# Design review: a minibinder for a DUF721 domain-containing protein

The target was a DUF721 domain-containing protein from a Planctomycetota bacterium.

Target sequence: MDSSRHGNPVLVREYISRLLHQRGWTRTSEYRAVFSAWERTIPESIAKRSKPVSFRSGRLIVVVSSAPLLDELRCFRSSEFLNLLNSDLGSHPESRNVVVQKLVFKSA

Starting binder: SNEEELEKLDKDIEEFRKEIAKYFKSLTDPNPDELISAVKMALEEMRMNWANPKVSPSEKDGILTFTYEIEVYSEDDSSDDKETVTRTLTVPYN

This is the structural model for those sequences.
């Protein structure tokens, strides 16, 4: 073990990281839970051409890079994927109180 | 609203800038590359509920400048409009 690492530049990164956590300036647990639920529930073929970009006020915005896919998602029913997301969130203790109220698809 | 969330973020980033400005004054001969890496990480981690920011750091004459860009999508769900909001954080380290 190398004790000469005291006062190492790594200390700056650790200080700033701790500052963020102490002040609550990191992404919320709700934000992370929703994005994780998206990753767990959405088929790879859709995930390859889409990206969740915002979750606030109960609204999850997903941008879609394929115009035919965007039309399918909007027309196929955001409600179906919304229900899948909320079922997945409800099945995990850490996210049981997190609800996506609306799923919004937009052009990238 | 987008406006309220941006105001909150602007306020938090200004408080962050003030805190790191005080911290940087306490450092002896810091390596600017290490400060850049840490602040870039912090701006990427800060609470941005609708877009991941793009962070472009620079250094000149003992001053660090971080330009960060946020994509803000219209509150109108039927609109695909978006706006790129550009902000800067400037902090001396020397």
């Amino acid at each position: 073990m190398d004790s000469s690492r005291h006062g190492n530049p790594v200390l700056v990164r650790e200080y700033i990281s701790r500052l963020l956590h102490q002040r609550g300036w990191t992404r919320t647990s709700e934000y992370r839970a929703v994005f994780s639920a998206w990753e767990r529930t959405i088929p790879e073929s859709i995930a390859k051409r889409s990206k969740p970009v915002s979750f606030r006020s109960g609204r999850l915005i997903v941008v879609v890079s394929s115009a035919p896919l965007l039309d399918e998602l909007r027309c196929f029913r955001s409600s179906e994927f919304l229900n899948l997301l909320n079922s997945d969130l409800g099945s995990h203790p850490e996210s049981r109180n997190v609800v996506v109220q609306k799923l919004v698809f937009k052009s990238a | 609203s987008n406006e309220e969330e941006l105001e909150k973020l602007d306020k938090d980033i200004e408080e962050f800038r003030k805190e790191i400005a005080k911290y940087f004054k306490s450092l002896t001969d810091p390596n600017p590359d290490e400060l850049i890496s840490a602040v870039k990480m912090a701006l990427e981690e800060m609470r941005m509920n609708w877009a991941n920011p793009k962070v472009s750091p620079s250094e000149k004459d003992g001053i660090l400048t971080f330009t960060y860009e946020i994509e803000v999508y219209s509150e109108d769900d039927s609109s695909d409009d978006k706006e790129t909001v550009t902000r800067t954080l400037t902090v001396p380290y020397n």

All structures and binding effects here were computed, not measured, and may be mistaken.

## The first helix and the loops

Step 1 made the binder substitutions Glu19→Asp, Ile63→Val and Ser78→Glu. Glu19, in the first helix, lay against target Leu19 and formed a salt bridge with target Arg23; the other two had no lasting target contact. The variant outperformed the start in silico and became the running best. Asp19 kept both interactions with a shorter side chain, so the contacts did not explain the gain.

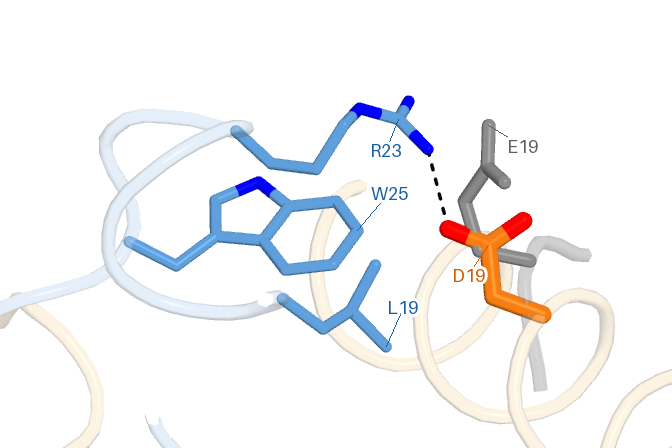
Glu19→Asp beside target Leu19, Arg23 and Trp25, with the old side chain gray, the new one orange and target residues blue. Throughout, dashed lines are the polar contacts of just the one model drawn; a bond that most other predictions lack is treated as absent in the text.

Step 2 combined Asp12→Phe, Glu44→His and Ala51→Asp. Asp12 rested on target Trp25, while the backbones of Glu44 and Ala51 hydrogen-bonded to target Arg27 and Val53, respectively. The design ranked worse and was dropped. Those contacts survived, but others loosened, including the salt bridge from binder Glu5 to target Arg56. A carboxylate beside the nonpolar Val53 may have contributed.

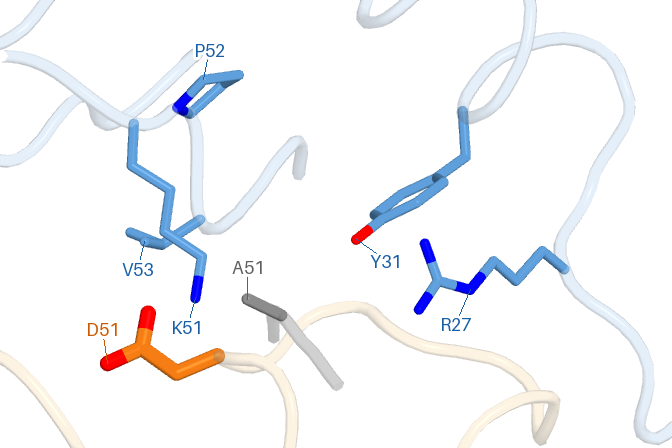
Ala51→Asp near target Tyr31, Pro52 and Val53.

Step 3 tried Asn2→Thr, Glu75→Gln and Asp76→Ala. Asn2 hydrogen-bonded to target Arg56, which Glu75 grazed, and the Asp76 backbone bonded to target Lys106. This set underperformed in silico and was not kept. Both hydrogen bonds remained, though binder Asn49 no longer lay against Arg56. Removing two acids may have reduced the predicted attraction to the target's basic strands.

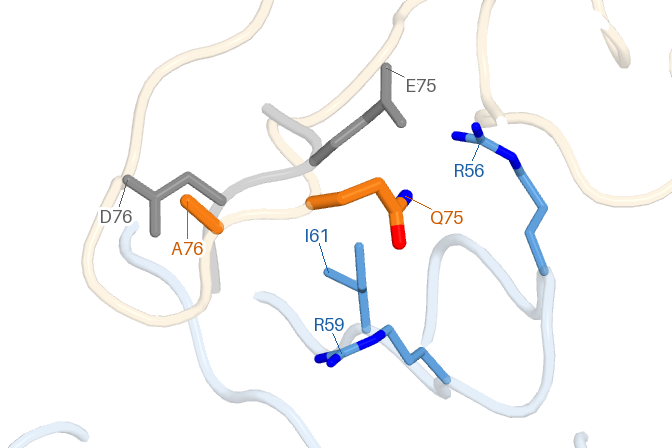
Glu75→Gln and Asp76→Ala with target Arg56, Arg59 and Ile61.

## The second helix and the loop beyond it

Step 4 introduced Met46→Gly, Arg47→Phe and Trp50→Met. Met46 sat against target Leu20 and Trp25, Arg47 shared a backbone hydrogen bond with Trp25, and the Trp50 backbone bonded to target Arg27 and Tyr31. The result ranked worse, leaving the running best unchanged. Phe47 reached Leu20 and Trp25, but Gly46 and Met50 made only glancing contact, and binder Asn49 lost its bonds to target Ser54 and Phe55. Glycine probably cost both nonpolar surface and helix stability.

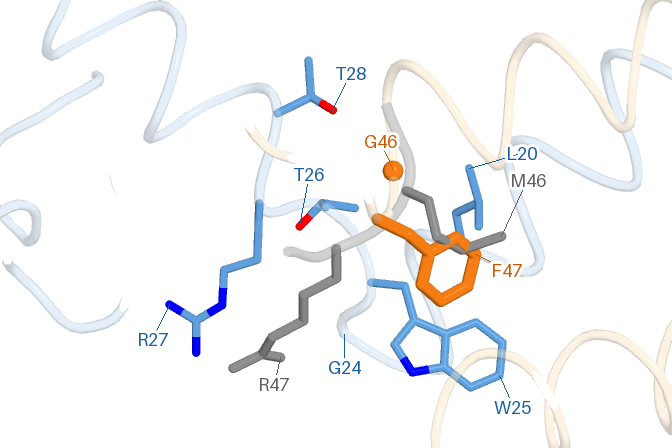
Arg47→Phe and Met46→Gly near target Leu20, Trp25 and Thr26.

In step 5 the substitutions were Glu34→Asp, Ala42→Ile and Met46→Glu. Glu34 brushed target Val12, while Ala42 and Met46 both covered target Leu20. The variant ranked far worse and was discarded. Asp34 met target Pro9, Ile42 shifted to target Arg13 and Ile16, and Glu46 turned to pair with target Arg32. The new salt bridge was apparently poor compensation for the hydrophobic contact lost at Leu20 and Trp25.

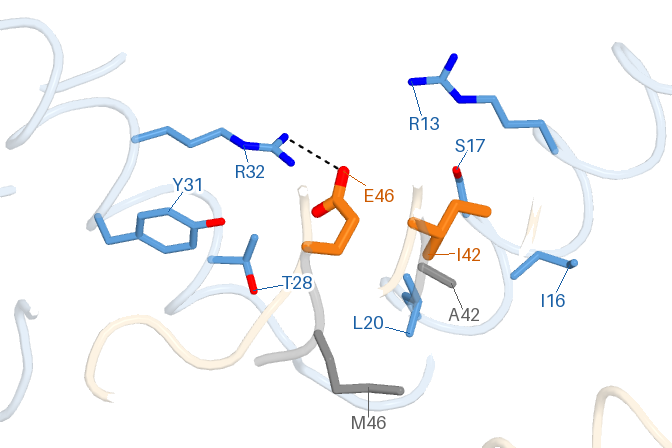
Met46→Glu and Ala42→Ile among target Arg13, Ile16, Leu20 and Arg32.

Step 6 made Arg47→Leu, Trp50→Met and Ala51→Leu. All three old residues made backbone hydrogen bonds: Arg47 to target Trp25, Trp50 to target Arg27 and Tyr31, and Ala51 to target Val53. It underperformed the running best in silico and was set aside. Met50 lay on target Arg56 and Leu51 on Val53, but those bonds were gone, suggesting that the new side chains had displaced the loop.

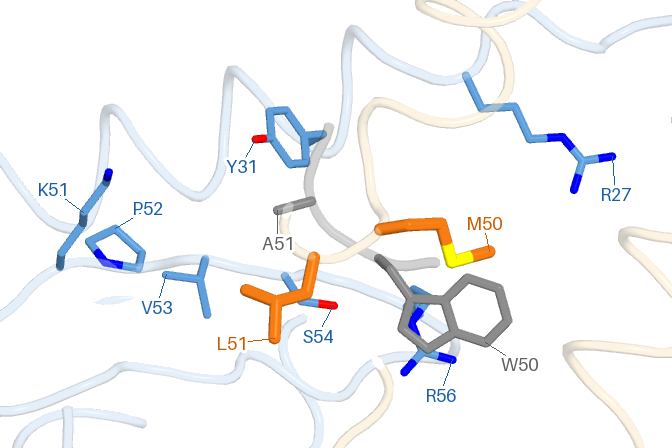
Trp50→Met and Ala51→Leu with target Tyr31, Val53 and Arg56.

## Around target Arg56, Arg23 and Trp25

Step 7 brought together Glu5→Thr, Asn49→Lys and Asp80→Glu. Glu5 paired with target Arg56, Asn49 touched that arginine and bonded to target Ser54 and Phe55, and Asp80 paired with target Arg74. The design ranked worse and went no further. Glu80 kept its salt bridge, but Thr5 and Lys49 hardly reached the target. Losing an acid and adding a base near Arg56 was a plausible cause.

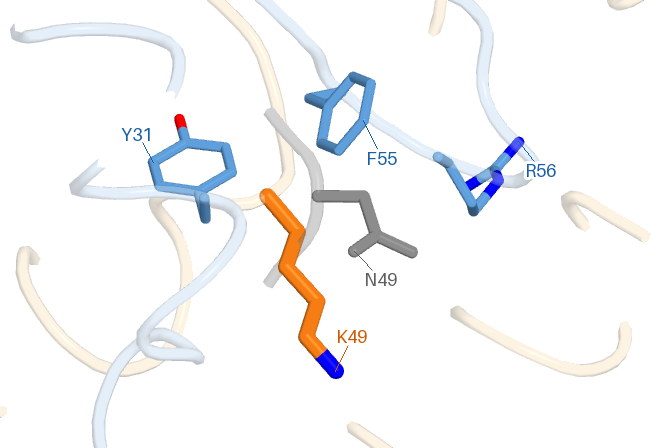
Asn49→Lys beside target Tyr31, Phe55 and Arg56.

Step 8 tested Asn2→Phe, Glu15→Arg and Asp19→Asn. Asn2 bonded to target Arg56, and both acids formed salt bridges with target Arg23. In silico the variant underperformed, so the running best stood. Phe2 made no lasting contact, Arg15 retained only target Trp25, and Asn19 stayed on target Leu19 while offering Arg23 a neutral hydrogen bond. The more positive helix face probably suited Arg23 less well.

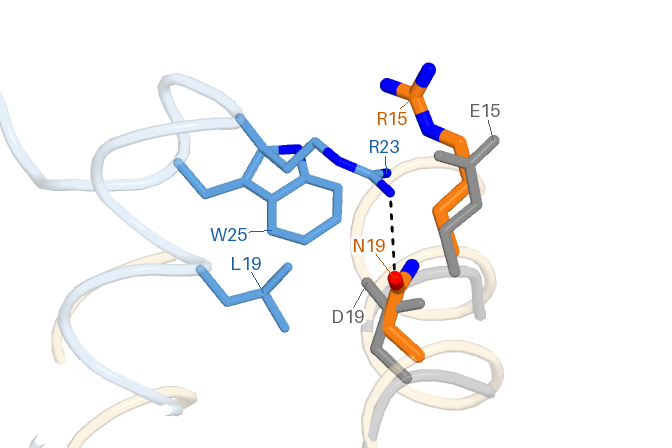
Asp19→Asn and Glu15→Arg facing target Leu19, Arg23 and Trp25.

Step 9 made Arg47→Ile, Pro57→Val and Glu75→Asp. Arg47 lay against target Trp25 and Thr26, Pro57 sat in a strand without lasting target contact, and Glu75 grazed target Arg56. This design ranked better, and all three substitutions were carried forward. Ile47 and Val57 had no stable target partner, Asp75 brushed target Arg59, and binder Asp12 gained a hydrogen bond to Trp25. Several contacts were lost, so the interface gave no clear explanation; replacing proline with valine may have helped the binder's own sheet.

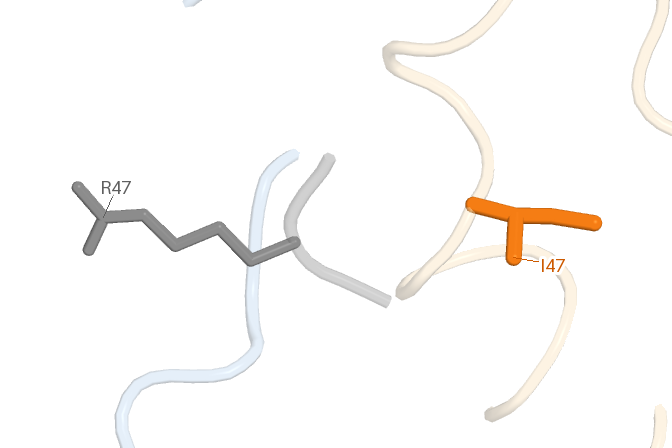
Arg47→Ile, with the old binder laid onto the new pose and no target residue close enough to draw.

## The paired helices and their flanks

Step 10 applied Glu5→Tyr, Leu35→Glu and Glu45→Pro. Glu5 engaged target Arg56 and Ser57, Leu35 covered target Val12, and Glu45 lay against target Leu20 and Thr26. The variant underperformed by a wide margin in silico and was dropped. Tyr5 kept both neighbors but not the salt bridge, while Glu35 and Pro45 made only faint contact. A charge beside Val12 and a proline within a helix were both likely liabilities.

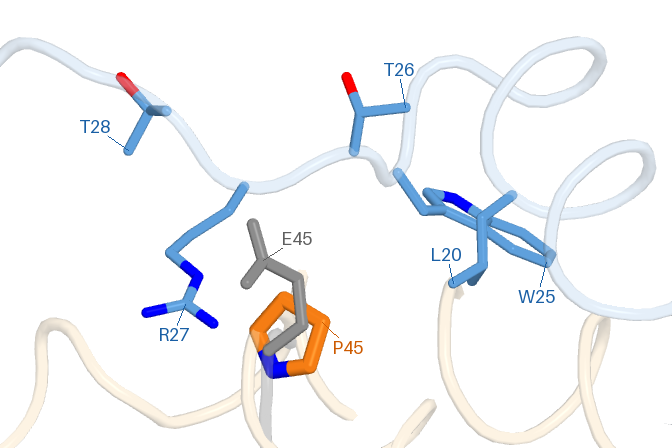
Glu45→Pro near target Leu20, Thr26 and Arg27.

Step 11 combined Glu5→Lys, Asp19→Gln and Tyr23→Leu. The two acids paired with target Arg56 and Arg23, respectively, and Tyr23 rested on target Val12 and Tyr15. It ranked far worse than the running best and was not adopted. Both salt bridges disappeared, Lys5 put a positive charge near Arg56, and Leu23 exchanged Val12 for target Ile16. Poorer charge matching probably mattered, though the lost aromatic ring could also have contributed.

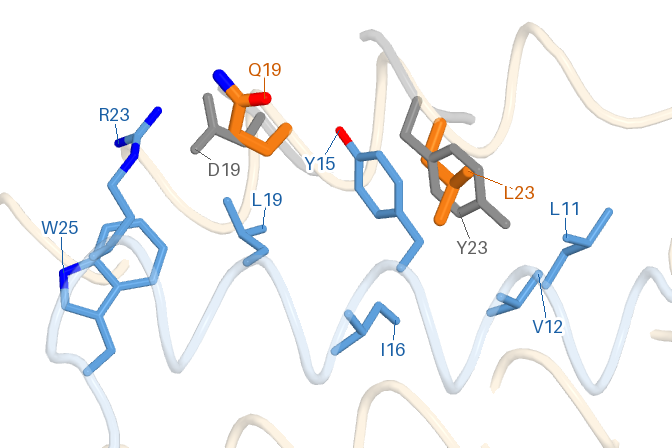
Tyr23→Leu and Asp19→Gln along target Val12, Tyr15, Ile16, Leu19 and Arg23.

Step 12 tried Glu5→Asp, Glu34→Met and Asp76→Arg. Glu5 held target Arg56 and Ser57, Glu34 skimmed target Val12, and the Asp76 backbone bonded to target Lys106. The ranking was essentially unchanged, and the running best stayed. Asp5 preserved the salt bridge and hydrogen bond, and Arg76 the backbone bond, which may explain the tolerance. Met34 added contact with target Gly7, Asn8 and Pro9 without evident benefit.

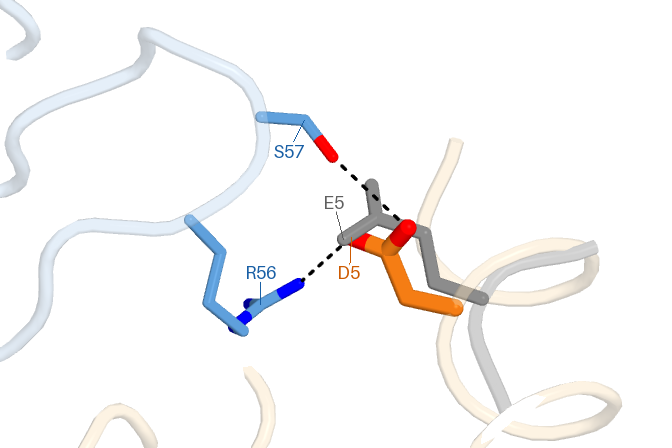
Glu5→Asp beside target Arg56 and Ser57.

Step 13 introduced Leu35→Ala, Ala38→Thr and Ala51→Val. Leu35 touched target Val12, Ala38 fitted against target Val12 and Arg13, and Ala51 met target Val53. The design ranked worse and was set aside. Val51 kept its partner, Ala35 lost its own, and Thr38 additionally reached target Ile16, while binder Phe16 came away from target Ile16 and Leu20. Redistributing bulk along the second helix seemed to disturb the hydrophobic fit.

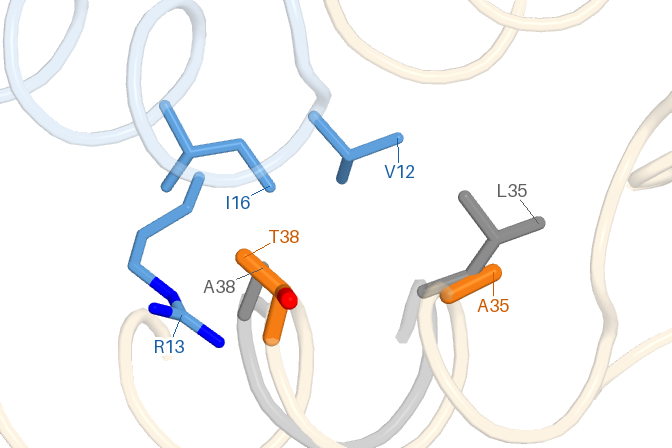
Ala38→Thr and Leu35→Ala with target Val12, Arg13 and Ile16.

In step 14 came Lys8→Ile, Asp19→Ser and Ser26→Gly. Lys8 had no lasting contact, Asp19 engaged target Leu19 and Arg23, and Ser26 grazed target His6. The variant ranked about level with the running best and did not replace it. Ser19 lost the salt bridge but stayed on Leu19 and made a backbone hydrogen bond to target Tyr15. That salt bridge therefore appeared dispensable, at least in this combination.

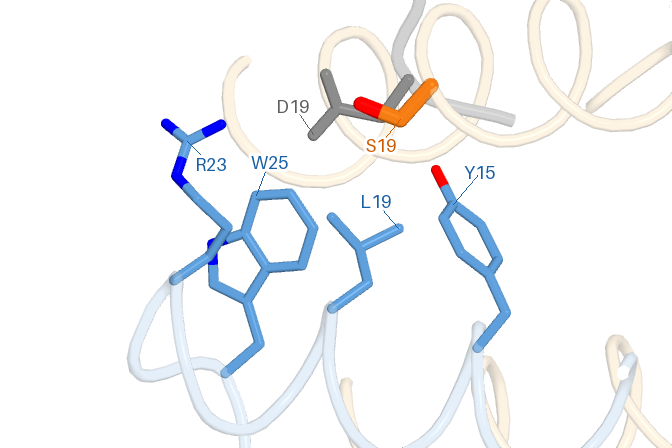
Asp19→Ser near target Tyr15, Leu19 and Arg23.

Step 15 made Ser37→Thr, Glu45→Asn and Met46→Asn. Ser37 hydrogen-bonded to target Arg13, while Glu45 and Met46 together covered target Leu20, Trp25 and Thr26. This set underperformed heavily in silico and was discarded. Thr37 lost the bond and Asn45 nearly left the target, although Asn46 still met Leu20 and Trp25 and bonded to the latter's backbone. Asparagine is short, polar and a poor helix former, so it probably suited this patch badly.

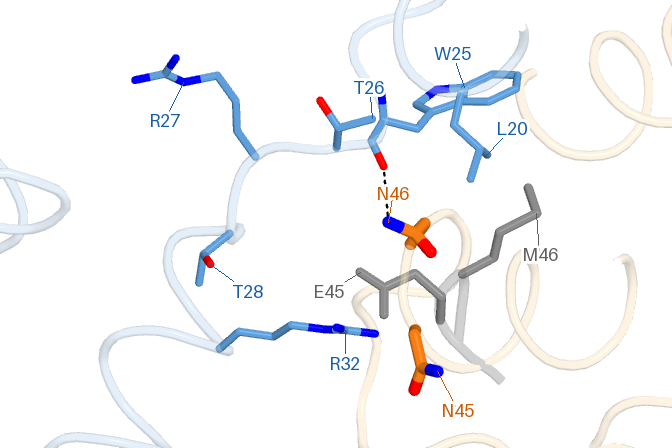
Glu45→Asn and Met46→Asn among target Leu20, Trp25, Thr26 and Arg32.

## Around target Ile16, Val53 and Arg56

Step 16 tested Ser26→Leu, Val39→Lys and Trp50→Glu. Ser26 and Val39 lightly touched target His6 and Ile16, respectively, and Trp50 now lay against target Arg56. The result ranked far worse and was not kept. Leu26 had no stable contact, Lys39 still only brushed Ile16, and Glu50 formed no salt bridge with Arg56. Losing the broad indole surface, or placing lysine in a probably nonpolar setting, could account for the drop.

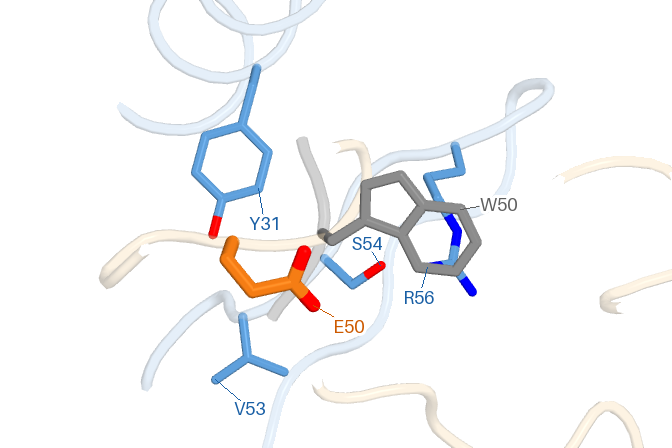
Trp50→Glu with target Tyr31, Val53 and Arg56.

Step 17 combined Glu5→Asp, Pro30→Tyr and Ala51→Val. Glu5 engaged target Arg56 and Ser57, Pro30 had no regular partner, and Ala51 touched target Val53. The design underperformed in silico and was dropped. Asp5 and Val51 kept their partners and Tyr30 grazed target Gly7, so the contacts explained little. Since Asp5 had been tolerated in step 12, suspicion fell on the lost loop proline or the branched Val51.

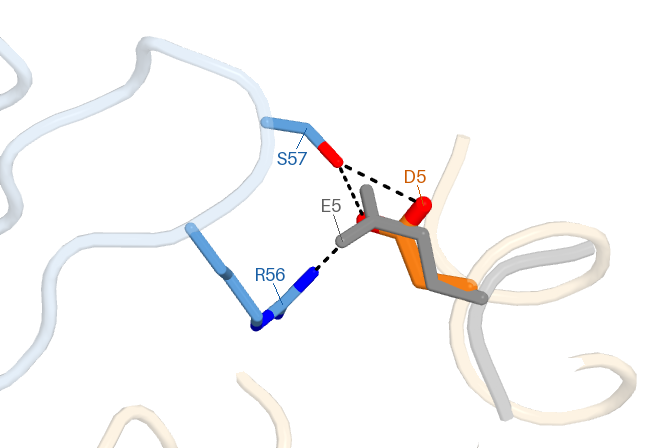
Glu5→Asp with target Arg56 and Ser57.

Step 18 applied Asp19→Lys, Ala42→Leu and Trp50→Phe. Asp19 paired with target Arg23, Ala42 sat on target Leu20, and Trp50 on target Arg56. It ranked worse, and the running best held. Leu42 and Phe50 retained those partners, with Leu42 adding target Ile16, but Lys19 brought a positive charge close to Arg23. Repulsion was a likely cause, perhaps alongside crowding at position 42.

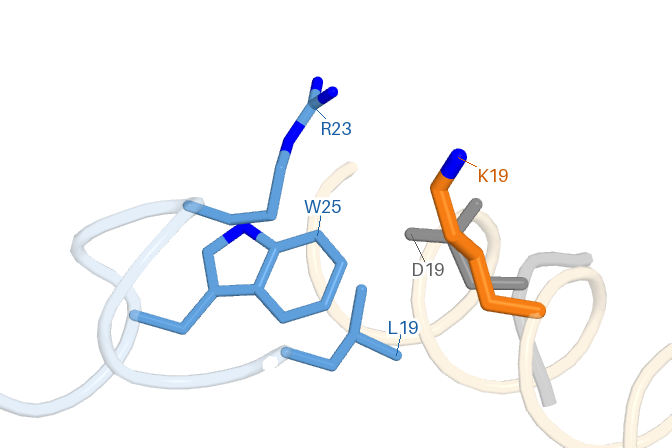
Asp19→Lys facing target Leu19, Arg23 and Trp25.

Step 19 made Asp19→Glu, Ile20→Val and Val72→Ile. Asp19 contacted target Leu19 and Arg23, Ile20 skimmed target Ile16 and Leu19, and Val72 had no lasting contact. The ranking hardly moved, and the substitutions were not carried forward. Glu19 made the same contacts as aspartate, and the other two stayed peripheral. This suggested that the acid's length mattered little and may not have driven the gain in step 1.

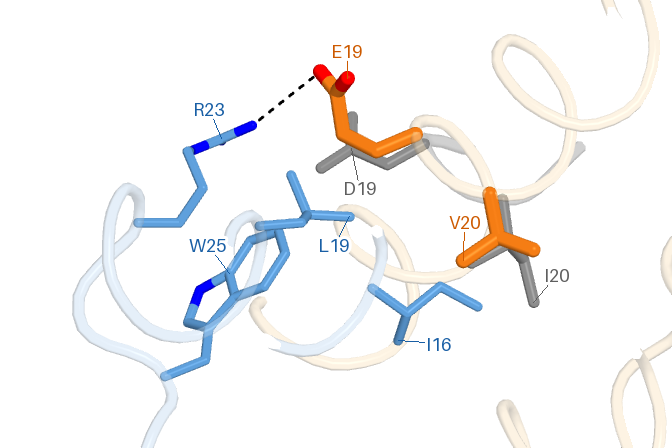
Asp19→Glu and Ile20→Val near target Ile16, Leu19 and Arg23.

## The whole interface

The best design overall came from step 9 and carried Glu19→Asp, Arg47→Ile, Pro57→Val, Ile63→Val, Glu75→Asp and Ser78→Glu. It ranked far better than the start, with a confidently predicted interface. Substitutions always came in groups, so none earned individual credit, and only Asp19 among them made sustained target contact.

Final binder: SNEEELEKLDKDIEEFRKDIAKYFKSLTDPNPDELISAVKMALEEMIMNWANPKVSVSEKDGVLTFTYEIEVYSDDDESDDKETVTRTLTVPYN

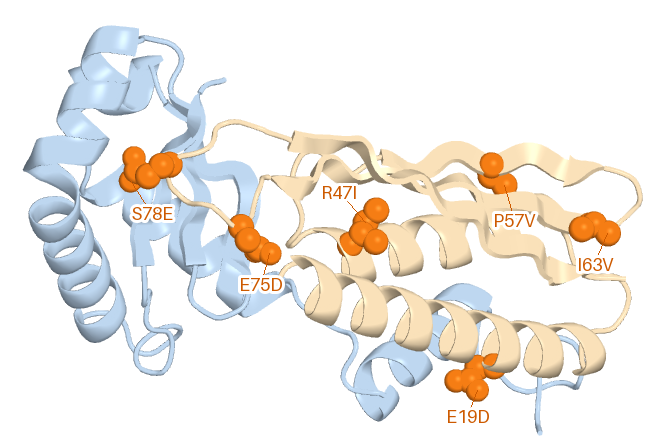
The final complex, with the target pale blue, the binder pale orange and side chains that differ from the start as orange spheres.

The predictions favored a largely nonpolar face against target Val12, Tyr15, Ile16, Leu19, Leu20 and Trp25. On the binder, that meant aromatics at 16 and 23, leucine at 35, small residues at 38 and 42, and methionine at 46, edged by hydrogen bonds from Asp12 to target Trp25 and Ser37 to target Arg13. In the following loop, they favored Asn49 and Trp50 against target Arg56, and alanine at 51 against target Val53.

They also favored acids opposite the target's basic residues: either acid at binder position 5 for Arg56, binder Asp77 for Arg59 and Lys102, and binder Asp80 for Arg74. Binder Tyr73 covered target Ile61 and Val63, and the nearby loop backbone bonded to target Lys106, although Tyr73, like binder Phe16 and Asp77, was never varied. Binder position 19 accepted either acid or serine.

The combinations to avoid, on these predictions, included positive charge at binder positions 5, 15, 19 or 49, charged residues at 35, 39, 46 or 50, and proline, glycine or asparagine near the end of the second helix. Extra contacts alone were no reliable sign of better predicted binding.